# Designing a minibinder against a Roadblock/LAMTOR2 domain protein

The target is a Roadblock/LAMTOR2 domain-containing protein from Actinomycetota.

Target sequence: MTMSGVSTEAQNFNWLVSRFAQGTAGAIAAIAVSADGLLIAMSQDLARHNADRLAAIASAMLGLANGVADAHPLGQPDKIIIELERGYLLVCTISIGCSLGVLASKQASLGTIAYEMAMFANRASSVLTPALIEELKNSVGQ

Starting binder sequence: SSALQEAIIRELESLLRRVRAGKVPLTTAKYQLEAILAVAKRGYMTDEIRSLFREIVAFLRSEGEDVDAFSDVES

Co-folded model of the target and the binder:
Amino acid sequence: MTMSGVSTEAQNFNWLVSRFAQGTAGAIAAIAVSADGLLIAMSQDLARHNADRLAAIASAMLGLANGVADAHPLGQPDKIIIELERGYLLVCTISIGCSLGVLASKQASLGTIAYEMAMFANRASSVLTPALIEELKNSVGQ
Amino acid sequence: SSALQEAIIRELESLLRRVRAGKVPLTTAKYQLEAILAVAKRGYMTDEIRSLFREIVAFLRSEGEDVDAFSDVES
């Protein structure tokens, strides 16, 4: 039996995303996004509608990056880094068609953020299944 | 055309297919279209890219979405 109709696995994944955002120096907020651009998890410091918009942005940017990589024999995209006037948006893939998006302050160490994103992606890829991803899409923000 | 223009075309074609098939929510498609448009407006707009934008916007409108954000692409 799950609390509030959300499986233990889904609750644990949401908690991992929140812990990533809280525990990574310079991170402001984090989201996990399905391959179709739908939010599957979000950190606590982000309003739901902003998280949905960021999820769509992250997935679209990764789609563009994949298209550019296909035009040149440089391999698949590793990370997208968008430098903004006062911060960064970083996006990387998690296996099975999921991605991680991170908003970071301008004072953040990009090396630290990138390292922590890679560590999170490795951990997440070992627990995310297609069934869990579908559950997360239907339960995010609960 | 540039590699980025080719990527924009592919991404728009993919989005059009997915939204027509009902595989992506209309609001998600709208946000994805807004993100792609912002990139395209940086000097990468072509007749082909504009035509794809118009097709997706027309579909979103027919489904009841507010598409005012895309009015400059439709003119």

None of these binders has been made or tested, and every structure and binding effect described is a computed prediction.

## The binder's third helix and the contacts near target His72 and Ser59

The first candidate carries Glu55Gln and Ala69Ser. Relative to the starting design, which serves as the current lead, it is predicted to bind about the same. Binder residue 55 lies in helix 3 and residue 69 in a loop, and neither makes a lasting contact with the target before or after. Binder Gln32 gains a hydrogen bond to the backbone of target Asp36, with no evident benefit. The lead is unchanged.

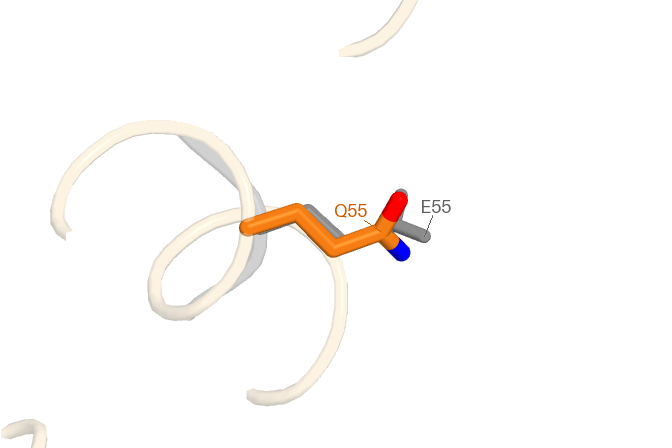
Glu55Gln, with no target residue near enough to draw; close-ups show the old side chain in gray, the new one in orange and any target residues in blue. Dashes in these pictures mark polar contacts in a single prediction; the text counts only contacts that most of the models share.

Versus the current lead, the Ala3Asn and Gln32Leu variant is expected to be the weaker binder, and it is set aside. In the lead, Ala3 of helix 1 rests on target His72, while Gln32 of helix 2 lies over target Ala56 and Ala60 and hydrogen-bonds to Ser59. The candidate has no reliable modelled placement. Leucine cannot form that hydrogen bond, a plausible cost, though Asn3 may contribute too.

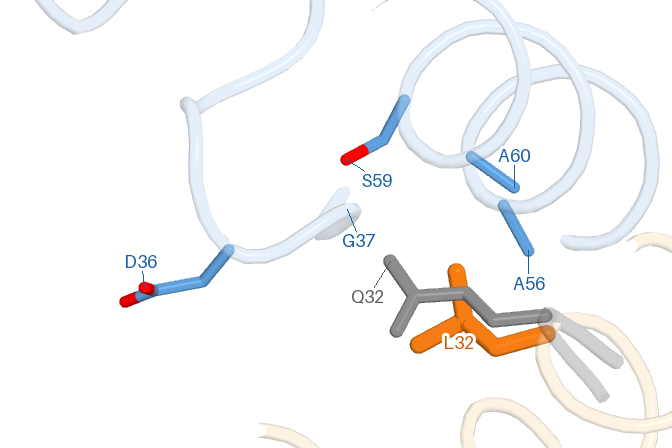
Gln32Leu, shown with target Asp36, Gly37, Ala56, Ser59 and Ala60.

Ala3Ile with Arg10Gln is predicted to compromise affinity, so the starting design stays. This helix 1 pair enlarges the residue against target His72 and shortens the one that hydrogen-bonds to the backbone of target Gly67. Again the binding position is uncertain. Both replacements of Ala3 are larger than alanine, so room may be limited there, but each comes with a second substitution.

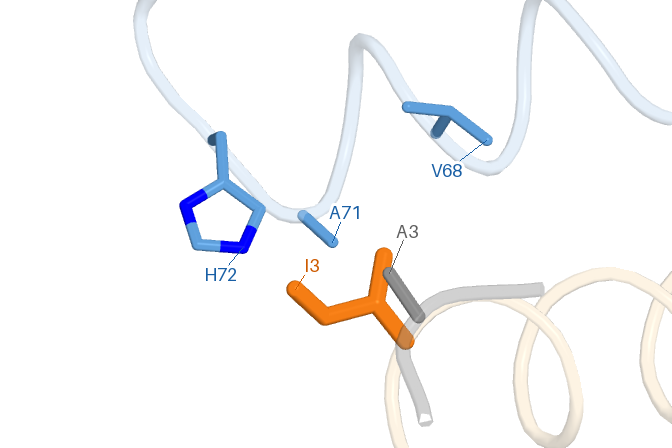
Ala3Ile beside target Val68, Ala71 and His72.

## Helix 2 and the patch around target Leu64

Relative to the current lead, Tyr31Trp with Gln32Lys is predicted to bind better. Binder Tyr31 lies against target Arg53 and Ala56, and the broader tryptophan ring also reaches Asp52. Lys32 preserves glutamine's contacts: its long carbon chain covers target Ala56 and Ala60, and its polar tip hydrogen-bonds to Ser59. Elsewhere, binder Arg18 gains a salt bridge to target Asp36, and binder Arg10 loses its bond to target Gly67. Wider coverage by the ring may help, although the two effects cannot be separated. Both substitutions enter the lead.

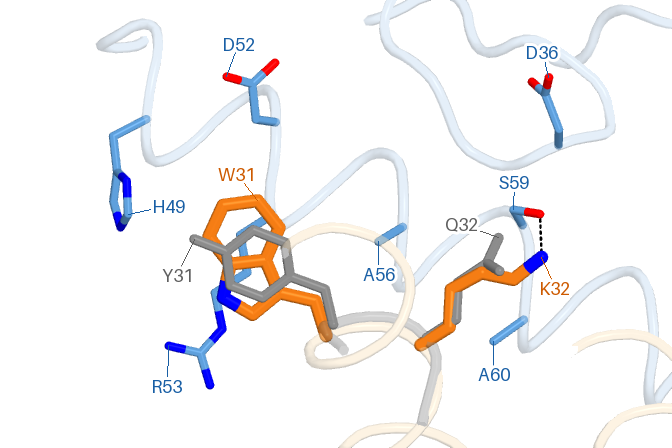
Tyr31Trp and Gln32Lys with target residues including Asp52, Arg53, Ala56, Ser59 and Ala60.

Versus the current lead, the Leu4Met and Ile36Phe variant is modelled as the stronger binder. In helix 1, Met4 keeps leucine's contact with target Val68. In helix 2, Ile36 touches target Ala60, whereas Phe36 spans both Ala60 and Leu64. Covering more of this nonpolar surface should shield it from water, which may outweigh the contact that binder Ala35 loses with target Ile57. The pair is carried forward, with neither substitution tested alone.

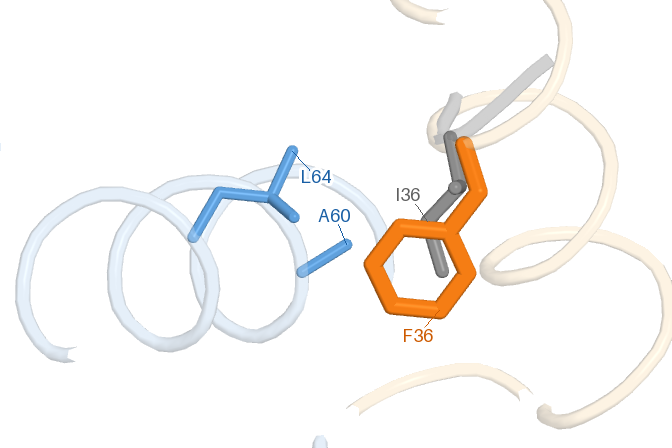
Ile36Phe next to target Ala60 and Leu64.

Glu11Asn with Ala35Leu is predicted to compromise affinity severely and is dropped. In the lead, Glu11 of helix 1 lies along target Gly63 and Leu64, and Ala35 of helix 2 just grazes target Ala60. The candidate cannot be placed with confidence. Asparagine has a shorter carbon chain to lay on the target, and leucine may be too bulky where the helices approach closely. Either could be responsible.

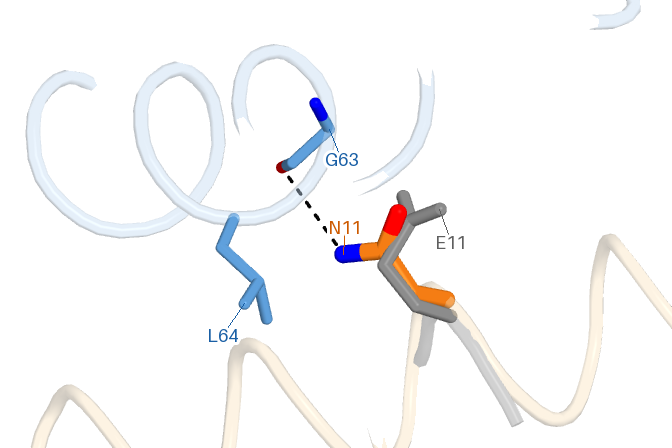
Glu11Asn with target Gly63 and Leu64.

Relative to the current lead, Ile8Leu with Leu33Ala is expected to bind better. Ile8 in helix 1 only brushes target Leu64, but Leu8 settles against it, and binder Met4 now reaches Leu64 too. The two isomers are similarly hydrophobic, but leucine branches farther from the backbone and suits a helix better, so shape may be what matters. Residue 33 in helix 2 stays clear of the target, though an indirect effect is possible. Both substitutions are kept.

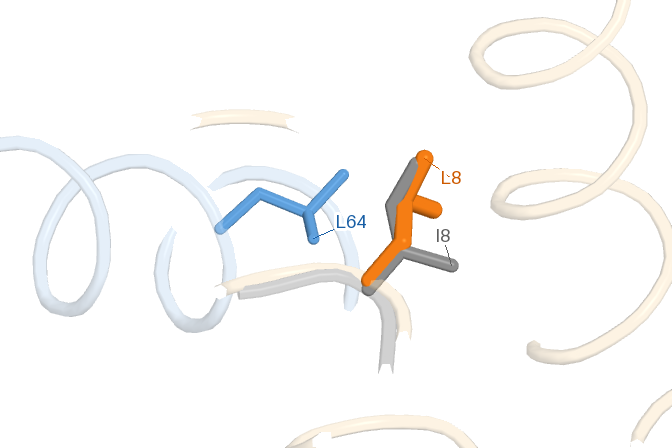
Ile8Leu beside target Leu64.

## The flanks at target Leu38, Arg53 and Asp70

Versus the current lead, the Pro25Val and Glu34Asp variant is computed to be the weaker binder, and it is not retained. Val25, in the binder's loop, meets target Leu38 as proline does, and Asp34 in helix 2 keeps the salt bridge to target Arg53. The contacts therefore do not explain the loss. Proline may stiffen the loop usefully, and aspartate generally favors helices less than glutamate does.

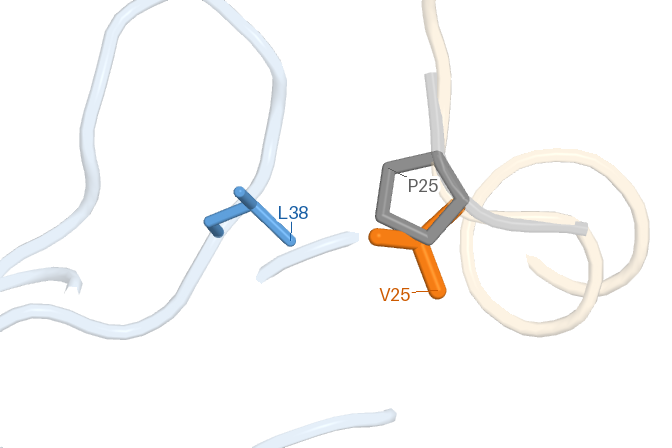
Pro25Val beside target Leu38.

Met4Phe with Ala7Arg is predicted to compromise affinity, leaving the lead as it is. In helix 1, Arg7 retains alanine's contacts with target Leu64 and Gly67, reaches Asn66 and forms a salt bridge with Asp70. Binder Ala3 also picks up target Ala71. However, Phe4 keeps only target Leu64, giving up methionine's contact with Val68, while binder Glu11 loses target Leu64 and binder Thr28 loses target Leu38. The bulkier pair may shift the binder enough to cost more than an exposed salt bridge returns.

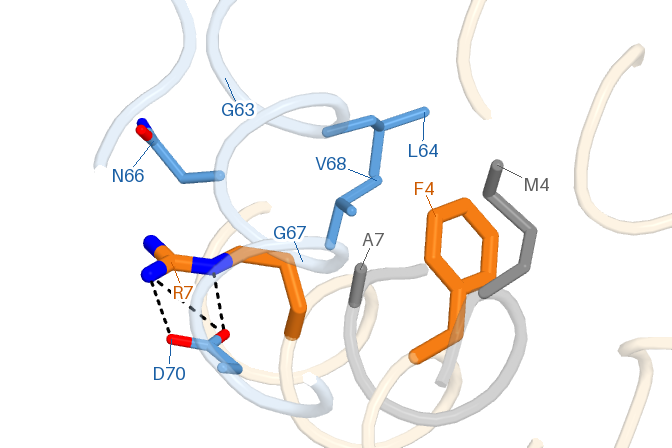
Met4Phe and Ala7Arg with target residues including Leu64, Asn66, Gly67, Val68 and Asp70.

## The faces of helices 1 and 2 over target Ser59, Ala60 and Leu64

Relative to the current lead, Leu8Gln with Arg18His is expected to bind far worse, and it is discarded. Gln8 makes only glancing contact with target Leu64, and binder Met4 loses that residue too. Farther along helix 1, Arg18 by now only skims target Asp36, and His18 has no stable contact. A polar amide is a poor partner for a leucine side chain, so a loosened hydrophobic cluster is a reasonable explanation, although His18 may share the cost.

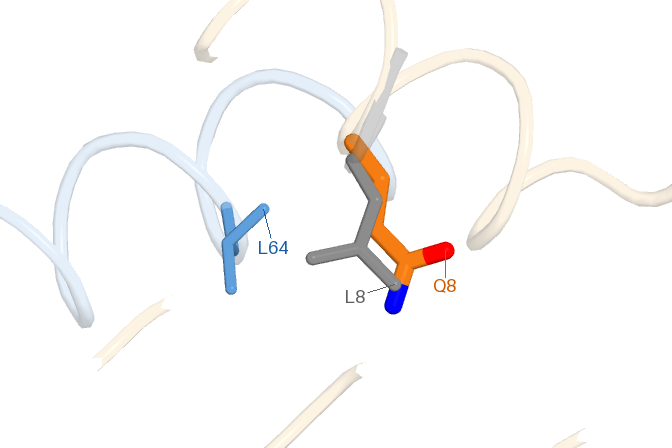
Leu8Gln next to target Leu64.

Versus the current lead, the Leu8Lys and Lys32Arg variant is modelled as a much weaker binder and goes no further. No dependable bound arrangement emerges. Lys8 would bring a charge to the spot where leucine covers target Leu64. Arg32 preserves the positive charge, but its broad, flat tip may fit differently over target Ala56, Ser59 and Ala60. Given the accompanying substitution, this says little about arginine alone.

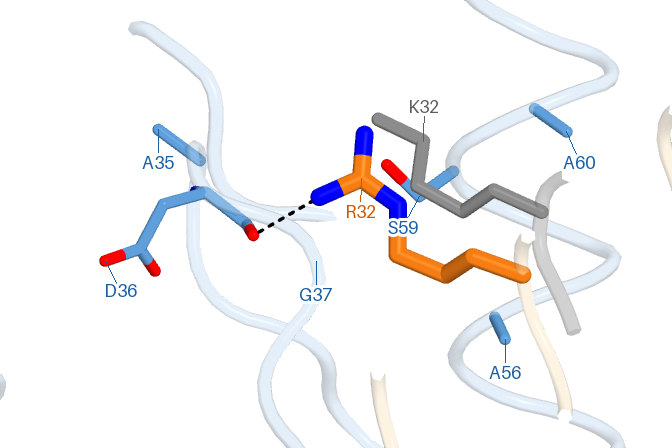
Lys32Arg with target residues including Asp36, Ala56, Ser59 and Ala60.

Met4Ile with Lys32Asn is predicted to compromise affinity heavily, and the lead holds. The modelled placement is again doubtful. Isoleucine branches near the backbone and may not bridge target Leu64 and Val68 as flexible methionine does. Asparagine can donate a hydrogen bond, but it may be too short to cover target Ala56 and Ala60 while reaching Ser59, as both glutamine and lysine can.

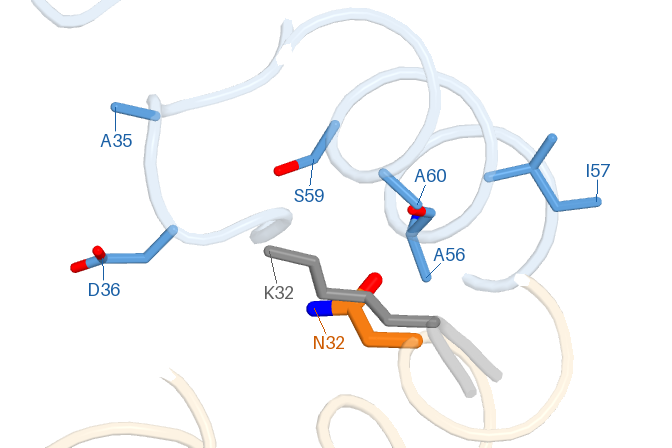
Lys32Asn with target residues including Ala56, Ile57, Ser59 and Ala60.

Relative to the current lead, Ala35Ser with Phe36Ser is computed to bind much worse and is left behind. In the lead, Ala35 is back against target Ile57, and Phe36 covers target Ala60 and Leu64. The candidate finds no convincing position on the target. Two serines remove an aromatic ring and present hydroxyl groups to a nonpolar surface, which plausibly undermines the packing of helix 2.

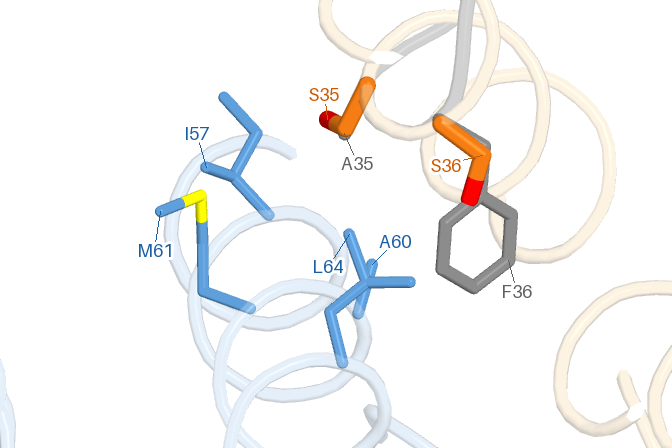
Ala35Ser and Phe36Ser with target Ile57, Ala60, Met61 and Leu64.

Versus the current lead, the Glu11Tyr and Arg18Tyr variant is expected to be by far the weaker binder, so neither substitution is kept. The lead's Glu11 lies on target Gly63 and Leu64, and its Arg18 grazes target Asp36, but the new binding geometry is unresolved. With both asparagine and tyrosine appearing in poor candidates, position 11 may need a long, slender side chain, though neither is tested alone.

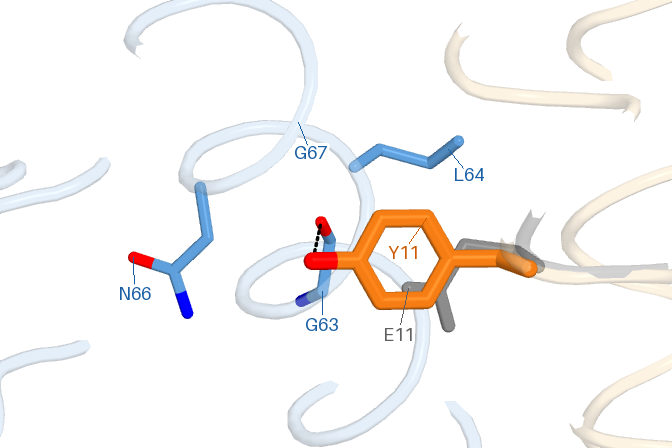
Glu11Tyr with target Gly63, Leu64, Asn66 and Gly67.

Leu8Phe with Lys32Glu is predicted to compromise affinity sharply, and the lead stays. The complex cannot be modelled confidently. Phenylalanine is hydrophobic but may be too large for leucine's place against target Leu64. Glu32 gives up the hydrogen-bond donor facing target Ser59 and brings a negative charge near target Asp36. Either crowding or repulsion could explain the result.

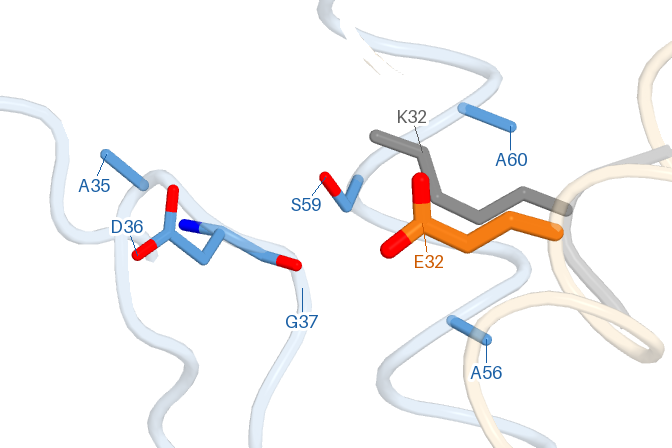
Lys32Glu with target residues including Asp36, Ala56, Ser59 and Ala60.

## The binder's outer positions and helix 1 near target Leu64 and Asp70

Relative to the current lead, Ser14Lys with Asp72Glu is predicted to bind better. Neither binder position, 14 in helix 1 or 72 in a loop, holds a contact with the target before or after, so the contacts offer no explanation. Lysine favors helices more than serine does and might steady helix 1, but that is conjecture. This candidate becomes the lead.

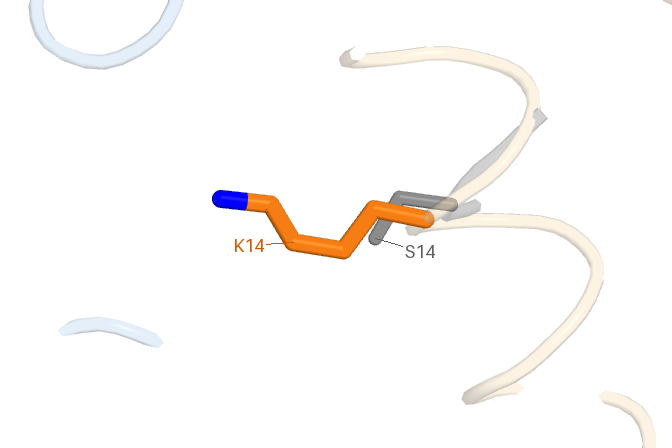
Ser14Lys, with no target residue close enough to show.

Versus the current lead, the Glu13Arg and Arg54Lys variant is modelled as about an equally good binder. These positions, in binder helices 1 and 3, stay out of lasting contact with the target. That may be why even the charge reversal at position 13 appears tolerated. With no clear gain, the lead is retained.

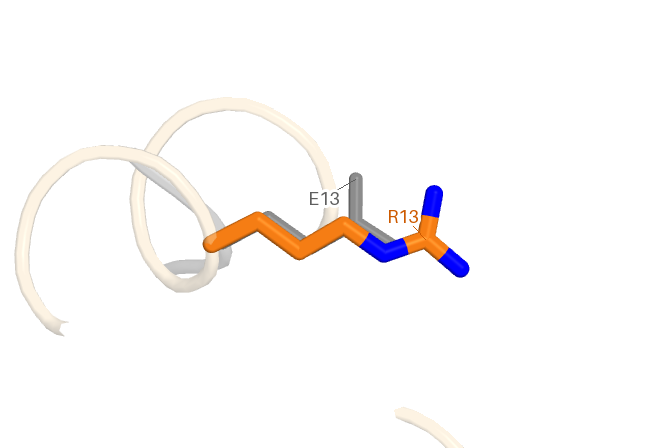
Glu13Arg, with no target residue within drawing range.

Ser51Asp with Asp68Ser is predicted to spare affinity, leaving it roughly unchanged. The pair moves a negative charge from a binder loop to helix 3 without altering net charge, and neither site engages the target in either form. The substitutions are not carried forward.

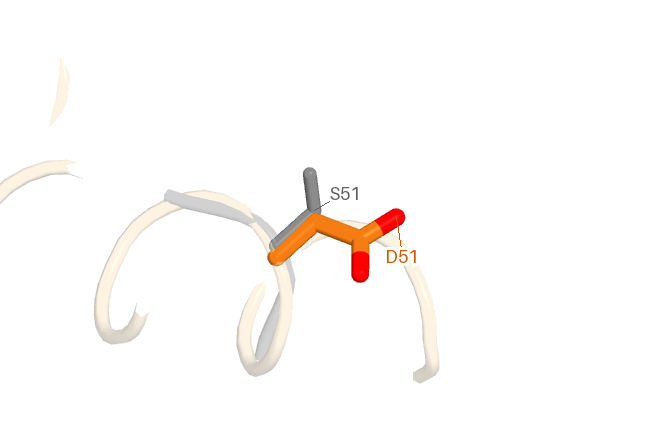
Ser51Asp, with no target residue near enough to appear.

Relative to the current lead, Leu8Tyr with Arg10Phe is expected to bind far worse and is not adopted. In the lead, Leu8 rests on target Leu64, and Arg10 now forms a salt bridge with target Asp70. The candidate has no trustworthy bound position. Phenylalanine cannot make that salt bridge, and tyrosine, like the phenylalanine tried at position 8, may crowd the packing around target Leu64.

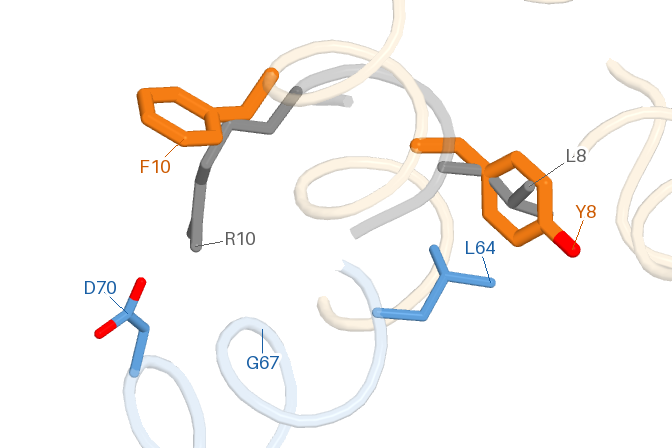
Leu8Tyr and Arg10Phe with target Leu64, Gly67 and Asp70.

## The whole interface

The best design overall is the lead that emerges from Ser14Lys and Asp72Glu. It also carries Leu4Met, Ile8Leu, Tyr31Trp, Gln32Lys, Leu33Ala and Ile36Phe. It is predicted to bind far better than the starting design, and its interface is modelled with confidence.

Final binder sequence: SSAMQEALIRELEKLLRRVRAGKVPLTTAKWKAEAFLAVAKRGYMTDEIRSLFREIVAFLRSEGEDVDAFSEVES

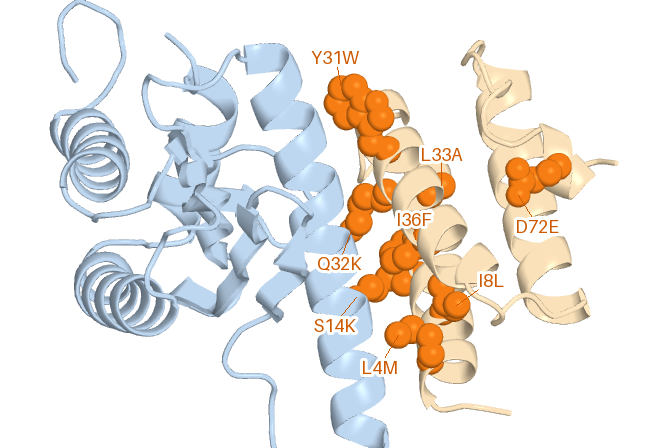
The final complex, with the target in pale blue, the binder in pale orange and side chains that differ from the start as orange spheres.

Because substitutions come in pairs, preferences at single positions remain inferences. The predictions favor close, largely nonpolar packing around target Leu64. Binder Met4, Ala7, Leu8, Glu11, Phe36 and Val39 all converge there, with Met4 extending to target Val68 and Val39 to target Met61. The favored side chains are flexible methionine at 4, leucine at 8, long and slender glutamate at 11 and an aromatic ring at 36. Alanine appears to suit binder positions 3, 7 and 35.

Along helix 2, the predictions favor a broad ring at 31, where tryptophan covers target His49, Asp52, Arg53 and Ala56. Position 32 seems to need a long, unbranched side chain, such as lysine, that can lie over target Ala56 and Ala60 and donate a hydrogen bond to Ser59. At the edges, binder Glu34 pairs with target Arg53 and binder Arg10 with target Asp70, while binder Val24, Pro25 and Thr28 cover the target loop from Asp36 to Leu38.

The predictions argue against polar, charged or aromatic residues at binder position 8, short or acidic ones at 32, and serines at 35 and 36. They also discourage added bulk where the alanines sit, or trading away nonpolar packing for a new salt bridge. Binder positions 13, 51, 54, 55, 68 and 69 appear tolerant, leaving the tightest constraints on the faces of helices 1 and 2 that meet the target.